Researcher: The target is a Chloroflexota [ribosomal protein bS18]-alanine N-acetyltransferase: MSVRDIPAIEELEKRCFSAPWPGEVYRHELTSNRYGSYWVMRCASKSGEETPPILAYGGYWLMGQEAHIVTLATHPDYRRQGLGRRLLQSMIDKAVEAGAREITLEVRASNHAAQALYRSMGFVVVGVRKHYYYDNGEDAILMTLFTLMKDLPNE

The starting design is a 65-residue minibinder: SRRVRKVLKEHFGGRMAQYLQPVYDNAGMFTDEELQDLQDLLYEIYPDKEAVDEYMRLVREKKNQ

The two are predicted to dock like this:
């Protein structure tokens, strides 16, 4: 993701969320947060095609060896085609390459489909954040992927 | 704490509250300059400067624990 993507991301935020992040937040995250990494997924370009639309976007914060997924969204017209899984897997791979040993996310307790997807990717439940979602007071399920280290620690 | 959760729920709401909660949780990982940059961002977005001031006070308090 680059600052040139922000106008397209703002349009997607409005379609994906009732209370979207303002574009100023994305600019701040891309320019001023040294922990943040943000990614976009686009269609493959065809001959004569201008910039392909963004199909999915997301980001994580990497603090030490702990990565935290802070956003993950799929274009509403392309949902249920595995794009969210593909982008999440790419972000996991990037975070692991950058030194992450754990990748954590929150998910609504009612979102059983997303929880099942994350379990299929190797995430395990590690906790619950009571009343985490302020719109309806719903709990968040805290899920973590524990990654294999490339080298065993020599402690 | 309960206090930061109340401020976030009452004055920020939605996805912005979800963005601001991890900042509070990890306050010690940010420099004073980075927190000032965040405060300037929030002043740009939110007309309620008292709510921004209370949130930033709680973040800076957490940082100094």

Where do they meet?

Modeller: The binder's second helix lies against the target's Trp21, Trp61 and Tyr134, and its third runs past the target's Glu24, Val25 and His28. Every structure and binding outcome here is predicted, not measured.

Researcher: In the binder, take glycine 14 to aspartate and aspartate 37 to serine. The originals only graze target Ala19 and His28, respectively. Is this variant better, worse or the same?

Modeller: Predicted binding is better, so it becomes the working design. Asp14 hydrogen bonds to the target backbone at Tyr134 and Asp135, despite the latter's negative charge, and Ser37 hydrogen bonds to His28. Either mutation could explain the gain.

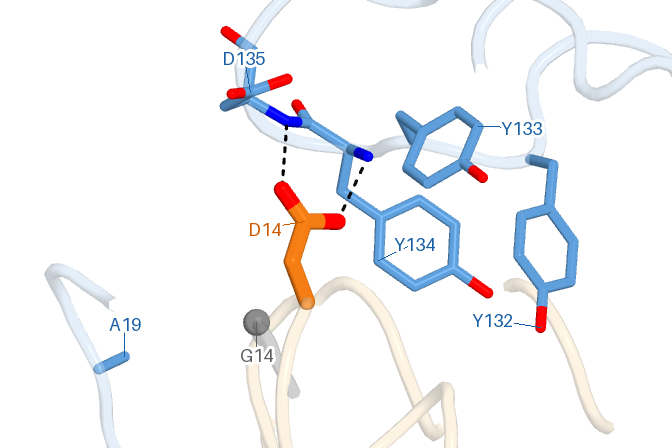
Glycine 14 to aspartate near target Tyr134 and Asp135, with the old residue gray, the new orange and the target blue. The close-ups each come from a single predicted structure, whose polar contacts are dashed; the text follows the consensus of the predictions, so the two can differ.

Researcher: Binder Arg15 forms a salt bridge with target Glu13, hydrogen bonds to Thr71 and touches the loop from Phe17 to Trp21. Binder Gln18 skims target Tyr132 and Tyr133, and Val23 meets target Trp61. Do arginine 15 to methionine, glutamine 18 to methionine and valine 23 to proline hurt or help?

Modeller: They hurt predicted binding badly. Met15 touches target Trp21 and Val25 without arginine's polar bonds, while Met18 and Pro23 meet Trp61. Those lost bonds probably matter, though proline may also strain the helix.

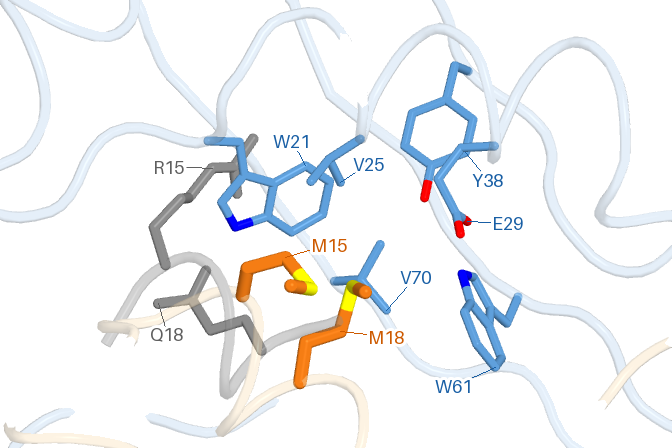
Arginine 15 to methionine and glutamine 18 to methionine near target Trp21, Val25 and Trp61, with the old binder overlaid on the new pose.

Researcher: Combine arginine 15 to methionine with glutamine 21 to arginine and isoleucine 45 to serine. Gln21 brushes target Arg129 and Tyr132; Ile45 rests against target Pro22 and Glu24. Does binding weaken or strengthen?

Modeller: It weakens sharply in the prediction. Met15 stays against the loop but loses Glu13 and Thr71, Arg21 brings positive charge near Arg129, and Ser45 hardly reaches the target. Each could contribute.

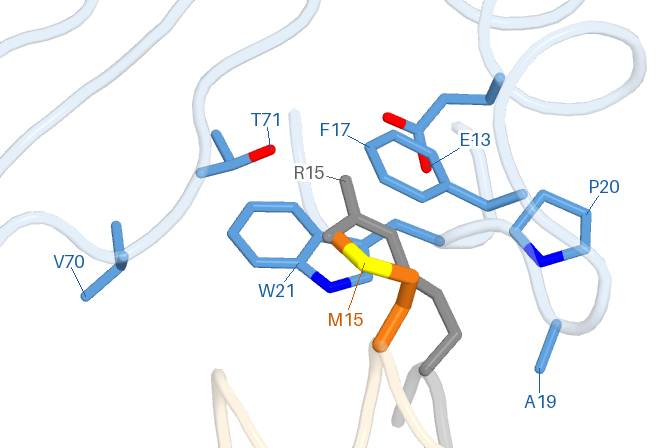
Arginine 15 to methionine among target Glu13, Phe17, Trp21 and Thr71.

Researcher: Binder Leu41, in the third helix, sits against target Glu24, Val25 and His28. Your call on leucine 41 to isoleucine: keep, cut or indifferent?

Modeller: Cut; modelled binding worsens. Ile41 misses Val25, and binder Tyr19 loses a hydrogen bond to His28. Branching closer to the backbone may fit this surface less well.

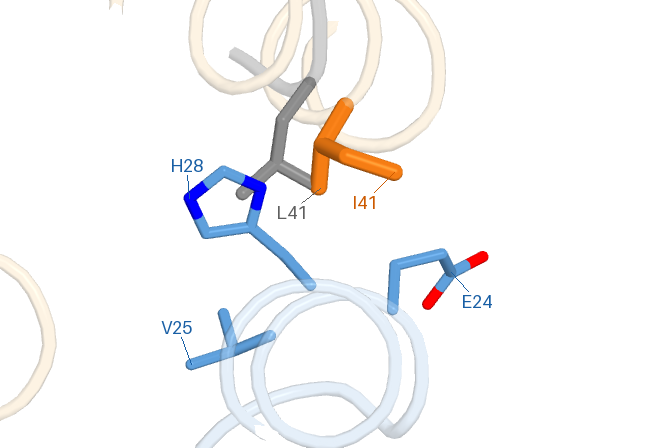
Leucine 41 to isoleucine beside target Glu24, Val25 and His28.

Researcher: Glutamine 18 to arginine replaces that light touch on target Tyr132 and Tyr133. Would you tag it better, worse or a tie?

Modeller: A predicted tie, so glutamine stays. Arg18 lies against both rings but approaches the positive target Arg108, and binder residues 14 and 15 each lose backbone hydrogen bonding. These effects may cancel.

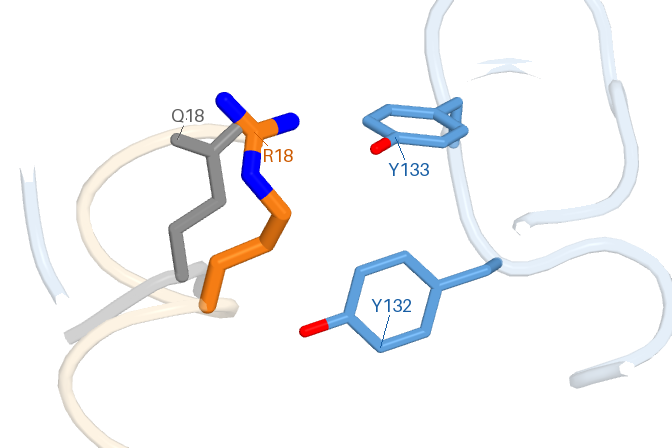
Glutamine 18 to arginine beside target Tyr132 and Tyr133.

Researcher: The binder's own Pro22, in the second helix, touches target Trp61. Is proline 22 to arginine better, worse or the same?

Modeller: Better, by prediction, and this becomes the working design. Arg22 retains Trp61, reaches target Val70 and forms a salt bridge with target Glu106. Its long stem and charged tip seem suited to a hydrophobic patch beside an acid; removing proline may also steady the helix.

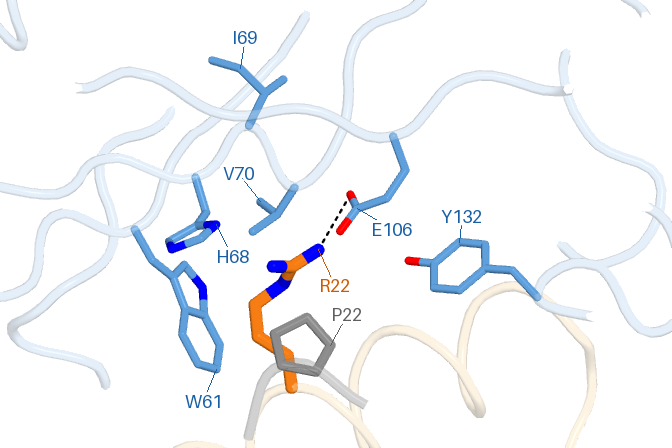
Proline 22 to arginine near target Trp61, Val70 and Glu106.

Researcher: Binder Ser37 hydrogen bonds to target His28, and binder Glu44 sits near the similarly charged target Glu24. Do serine 37 to threonine and glutamate 44 to lysine hurt or help?

Modeller: Neither, as computed, so they are not kept. Thr37 touches His28 without the hydrogen bond, Lys44 finds no lasting partner, and binder Leu41 slips off Val25. Relief from repulsion might offset those losses.

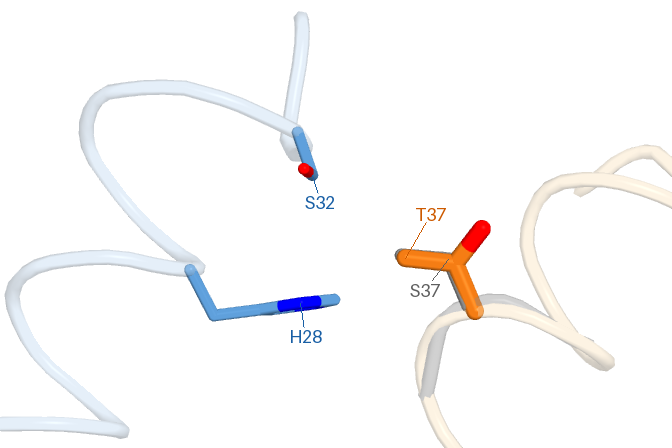
Serine 37 to threonine near target His28 and Ser32.

Researcher: Arginine 15 to asparagine and leucine 41 to arginine replace the partners of target Glu13 and Val25, respectively. Does binding weaken or strengthen?

Modeller: It is predicted to weaken greatly. Asn15 keeps target Phe17 and Trp21 but appears too short for Glu13 and Thr71. Arg41 pairs with target Glu24, yet leaves Val25 and His28 and nears target Arg27. A new salt bridge need not repay what it displaces.

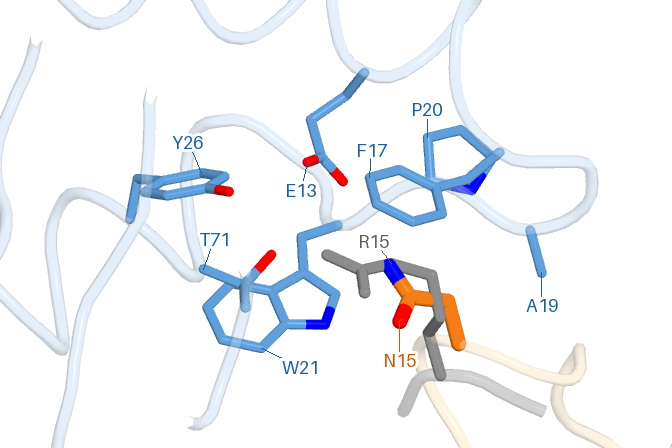
Arginine 15 to asparagine among target Glu13, Phe17, Trp21 and Thr71.

Researcher: Binder Tyr19 contacts target Trp21 and Trp61 and hydrogen bonds to target Glu29. Tyrosine 19 to glutamate: keep, cut or indifferent?

Modeller: Cut; expected binding drops. Glu19 still meets both tryptophans and hydrogen bonds to Trp61, but it puts an acid beside Glu29, probably turning an attraction into repulsion.

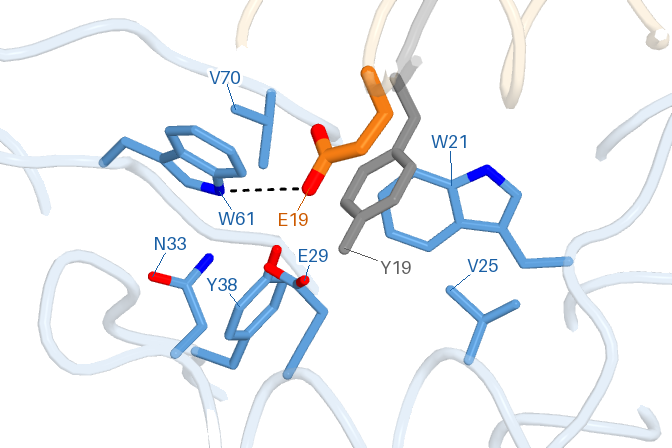
Tyrosine 19 to glutamate near target Trp21, Glu29 and Trp61.

Researcher: Consider glutamine 18 to serine, glutamate 34 to arginine and leucine 38 to tyrosine. On the target, the originals respectively touch Tyr132, pair with Arg34 and graze His28. Better, worse or a tie?

Modeller: Worse, in the prediction. Tyr38 gains contact with His28, but Ser18 largely withdraws, and the new arginine, though bonded to the backbone of target Ser32, faces target Arg34. That charge reversal is a plausible cause, but it is not isolated.

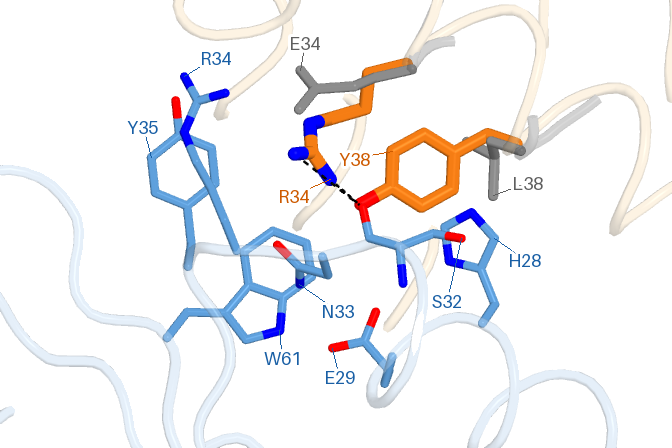
Glutamate 34 to arginine and leucine 38 to tyrosine near target His28, Ser32 and Arg34.

Researcher: Binder Ile45 leans on target Pro22 and Glu24. How does isoleucine 45 to leucine compare with the working design?

Modeller: Predicted binding is about the same, so isoleucine stays. Leu45 meets the same residues, suggesting that either shape fits.

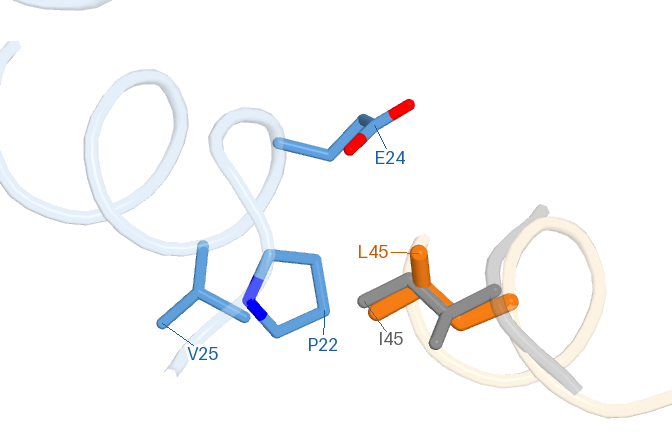
Isoleucine 45 to leucine beside target Pro22 and Glu24.

Researcher: In the binder's first helix, Arg5 hydrogen bonds to the backbone of target Lys130. Does arginine 5 to tyrosine hurt or help?

Modeller: Neither, as modelled, and it is set aside. Tyr5 instead rests against target Tyr134, perhaps an even trade.

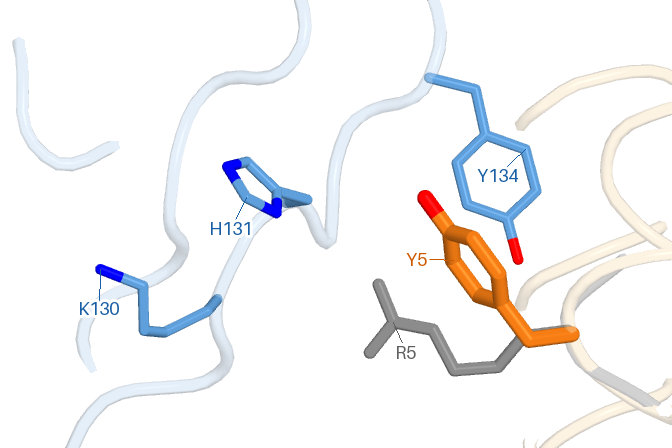
Arginine 5 to tyrosine near target Lys130 and Tyr134.

Researcher: Binder Lys9 lies against target Tyr134. Does lysine 9 to arginine weaken or strengthen binding?

Modeller: Computed binding holds steady, and lysine remains. Arg9 makes the same contact, as one might expect of another long, positive side chain.

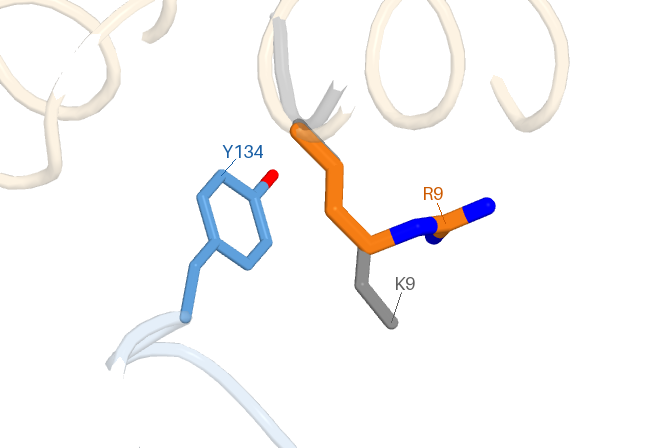
Lysine 9 to arginine beside target Tyr134.

Researcher: Take lysine 9 to phenylalanine, aspartate 14 to alanine and arginine 15 to glutamate. Lys9 and Asp14 contact target Tyr134, while Arg15 holds target Glu13 and Thr71. Keep, cut or indifferent?

Modeller: Cut; predicted binding worsens. Phe9 and Ala14 still touch Tyr134, but aspartate's hydrogen bond disappears, and Glu15 loses Glu13 and Thr71. The missing polar bonds likely contribute.

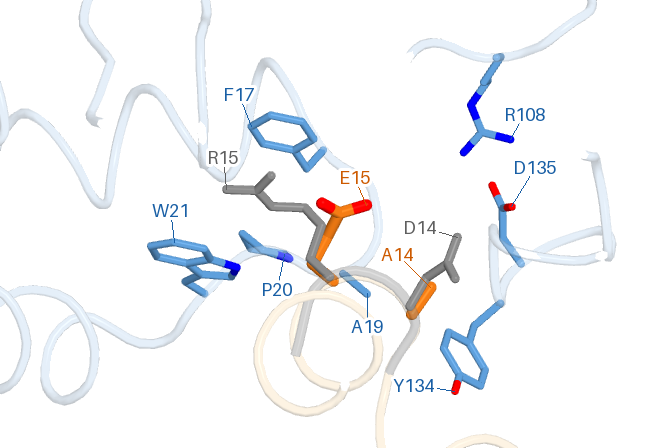
Arginine 15 to glutamate and aspartate 14 to alanine near target Phe17, Trp21, Tyr134 and Asp135.

Researcher: How would you tag glycine 13 to serine, glutamine 18 to arginine and leucine 38 to isoleucine? Gly13, in a loop, skims target Ala19, Gln18 touches target Tyr132, and Leu38 grazes target His28.

Modeller: Better, by prediction, and all three enter the working design. Arg18 spreads across target Tyr132, Tyr133 and Tyr134, and binder Leu8 and Gln21 regain contact with Tyr134. Ser13 and Ile38 remain peripheral. The tyrosine contacts may help, but Arg18 alone tied earlier, so it cannot take sole credit.

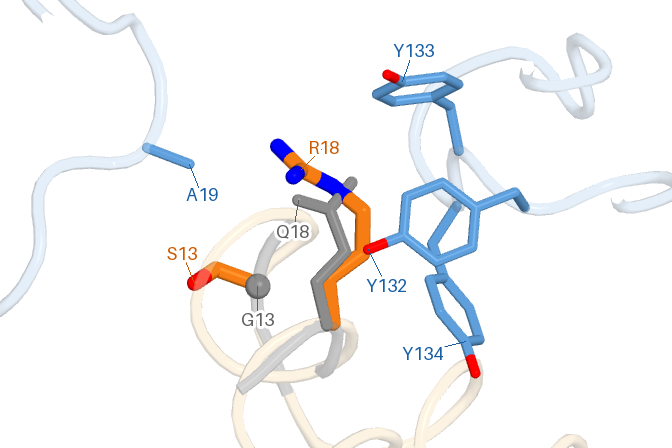
Glutamine 18 to arginine and glycine 13 to serine near target Ala19, Tyr132, Tyr133 and Tyr134.

Researcher: Binder Ser13 scarcely reaches target Ala19, and Leu41 covers target Glu24, Val25 and His28. Is serine 13 to tryptophan with leucine 41 to lysine better, worse or the same?

Modeller: Predicted binding is far worse. Trp13 adds no real contact, and Lys41 loses Val25. A charge may suit leucine's spot poorly, though the contacts do not fully explain so large a drop.

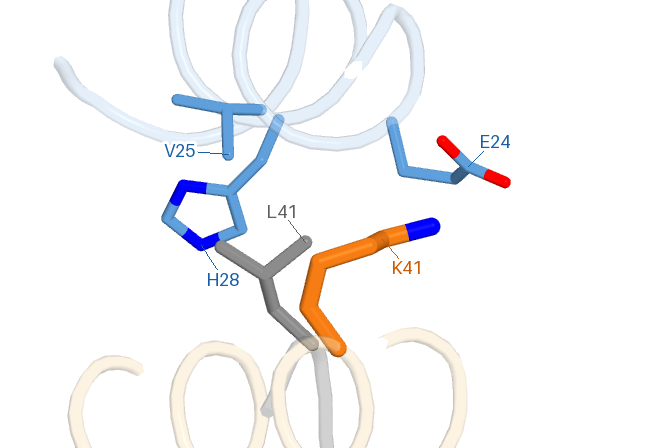
Leucine 41 to lysine beside target Glu24, Val25 and His28.

Researcher: Which design comes out best?

Modeller: The working design carrying Ser13, Asp14, Arg18, Arg22, Ser37 and Ile38. It has a confidently modelled interface and is predicted to bind far better than the start: SRRVRKVLKEHFSDRMARYLQRVYDNAGMFTDEELQSIQDLLYEIYPDKEAVDEYMRLVREKKNQ

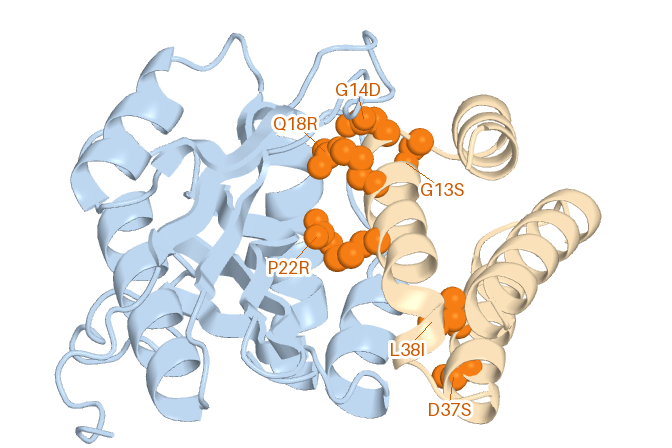
The final complex, with the target pale blue, the binder pale orange and side chains changed from the start as orange spheres.

Researcher: What does this target want from a binder?

Modeller: The predictions favor a second helix whose side chains combine surface contact with polar bonds: Arg15 reaching target Glu13 and Thr71, Tyr19 bonding to target Glu29 beside the tryptophans, and Arg22 pairing with target Glu106. In the third helix, they favor leucine at 41. Binder Asp14 and Arg18 at the target's tyrosine loop, Ser37 at target His28, and Glu34 opposite target Arg34 also appear useful, though that support comes from combined mutations.

Binder positions 5, 9, 44 and 45 tolerate some change. The predictions argue against an acid at 19, and every variant replacing Arg15 or Leu41 fares worse, even with a substitute as similar as isoleucine at 41.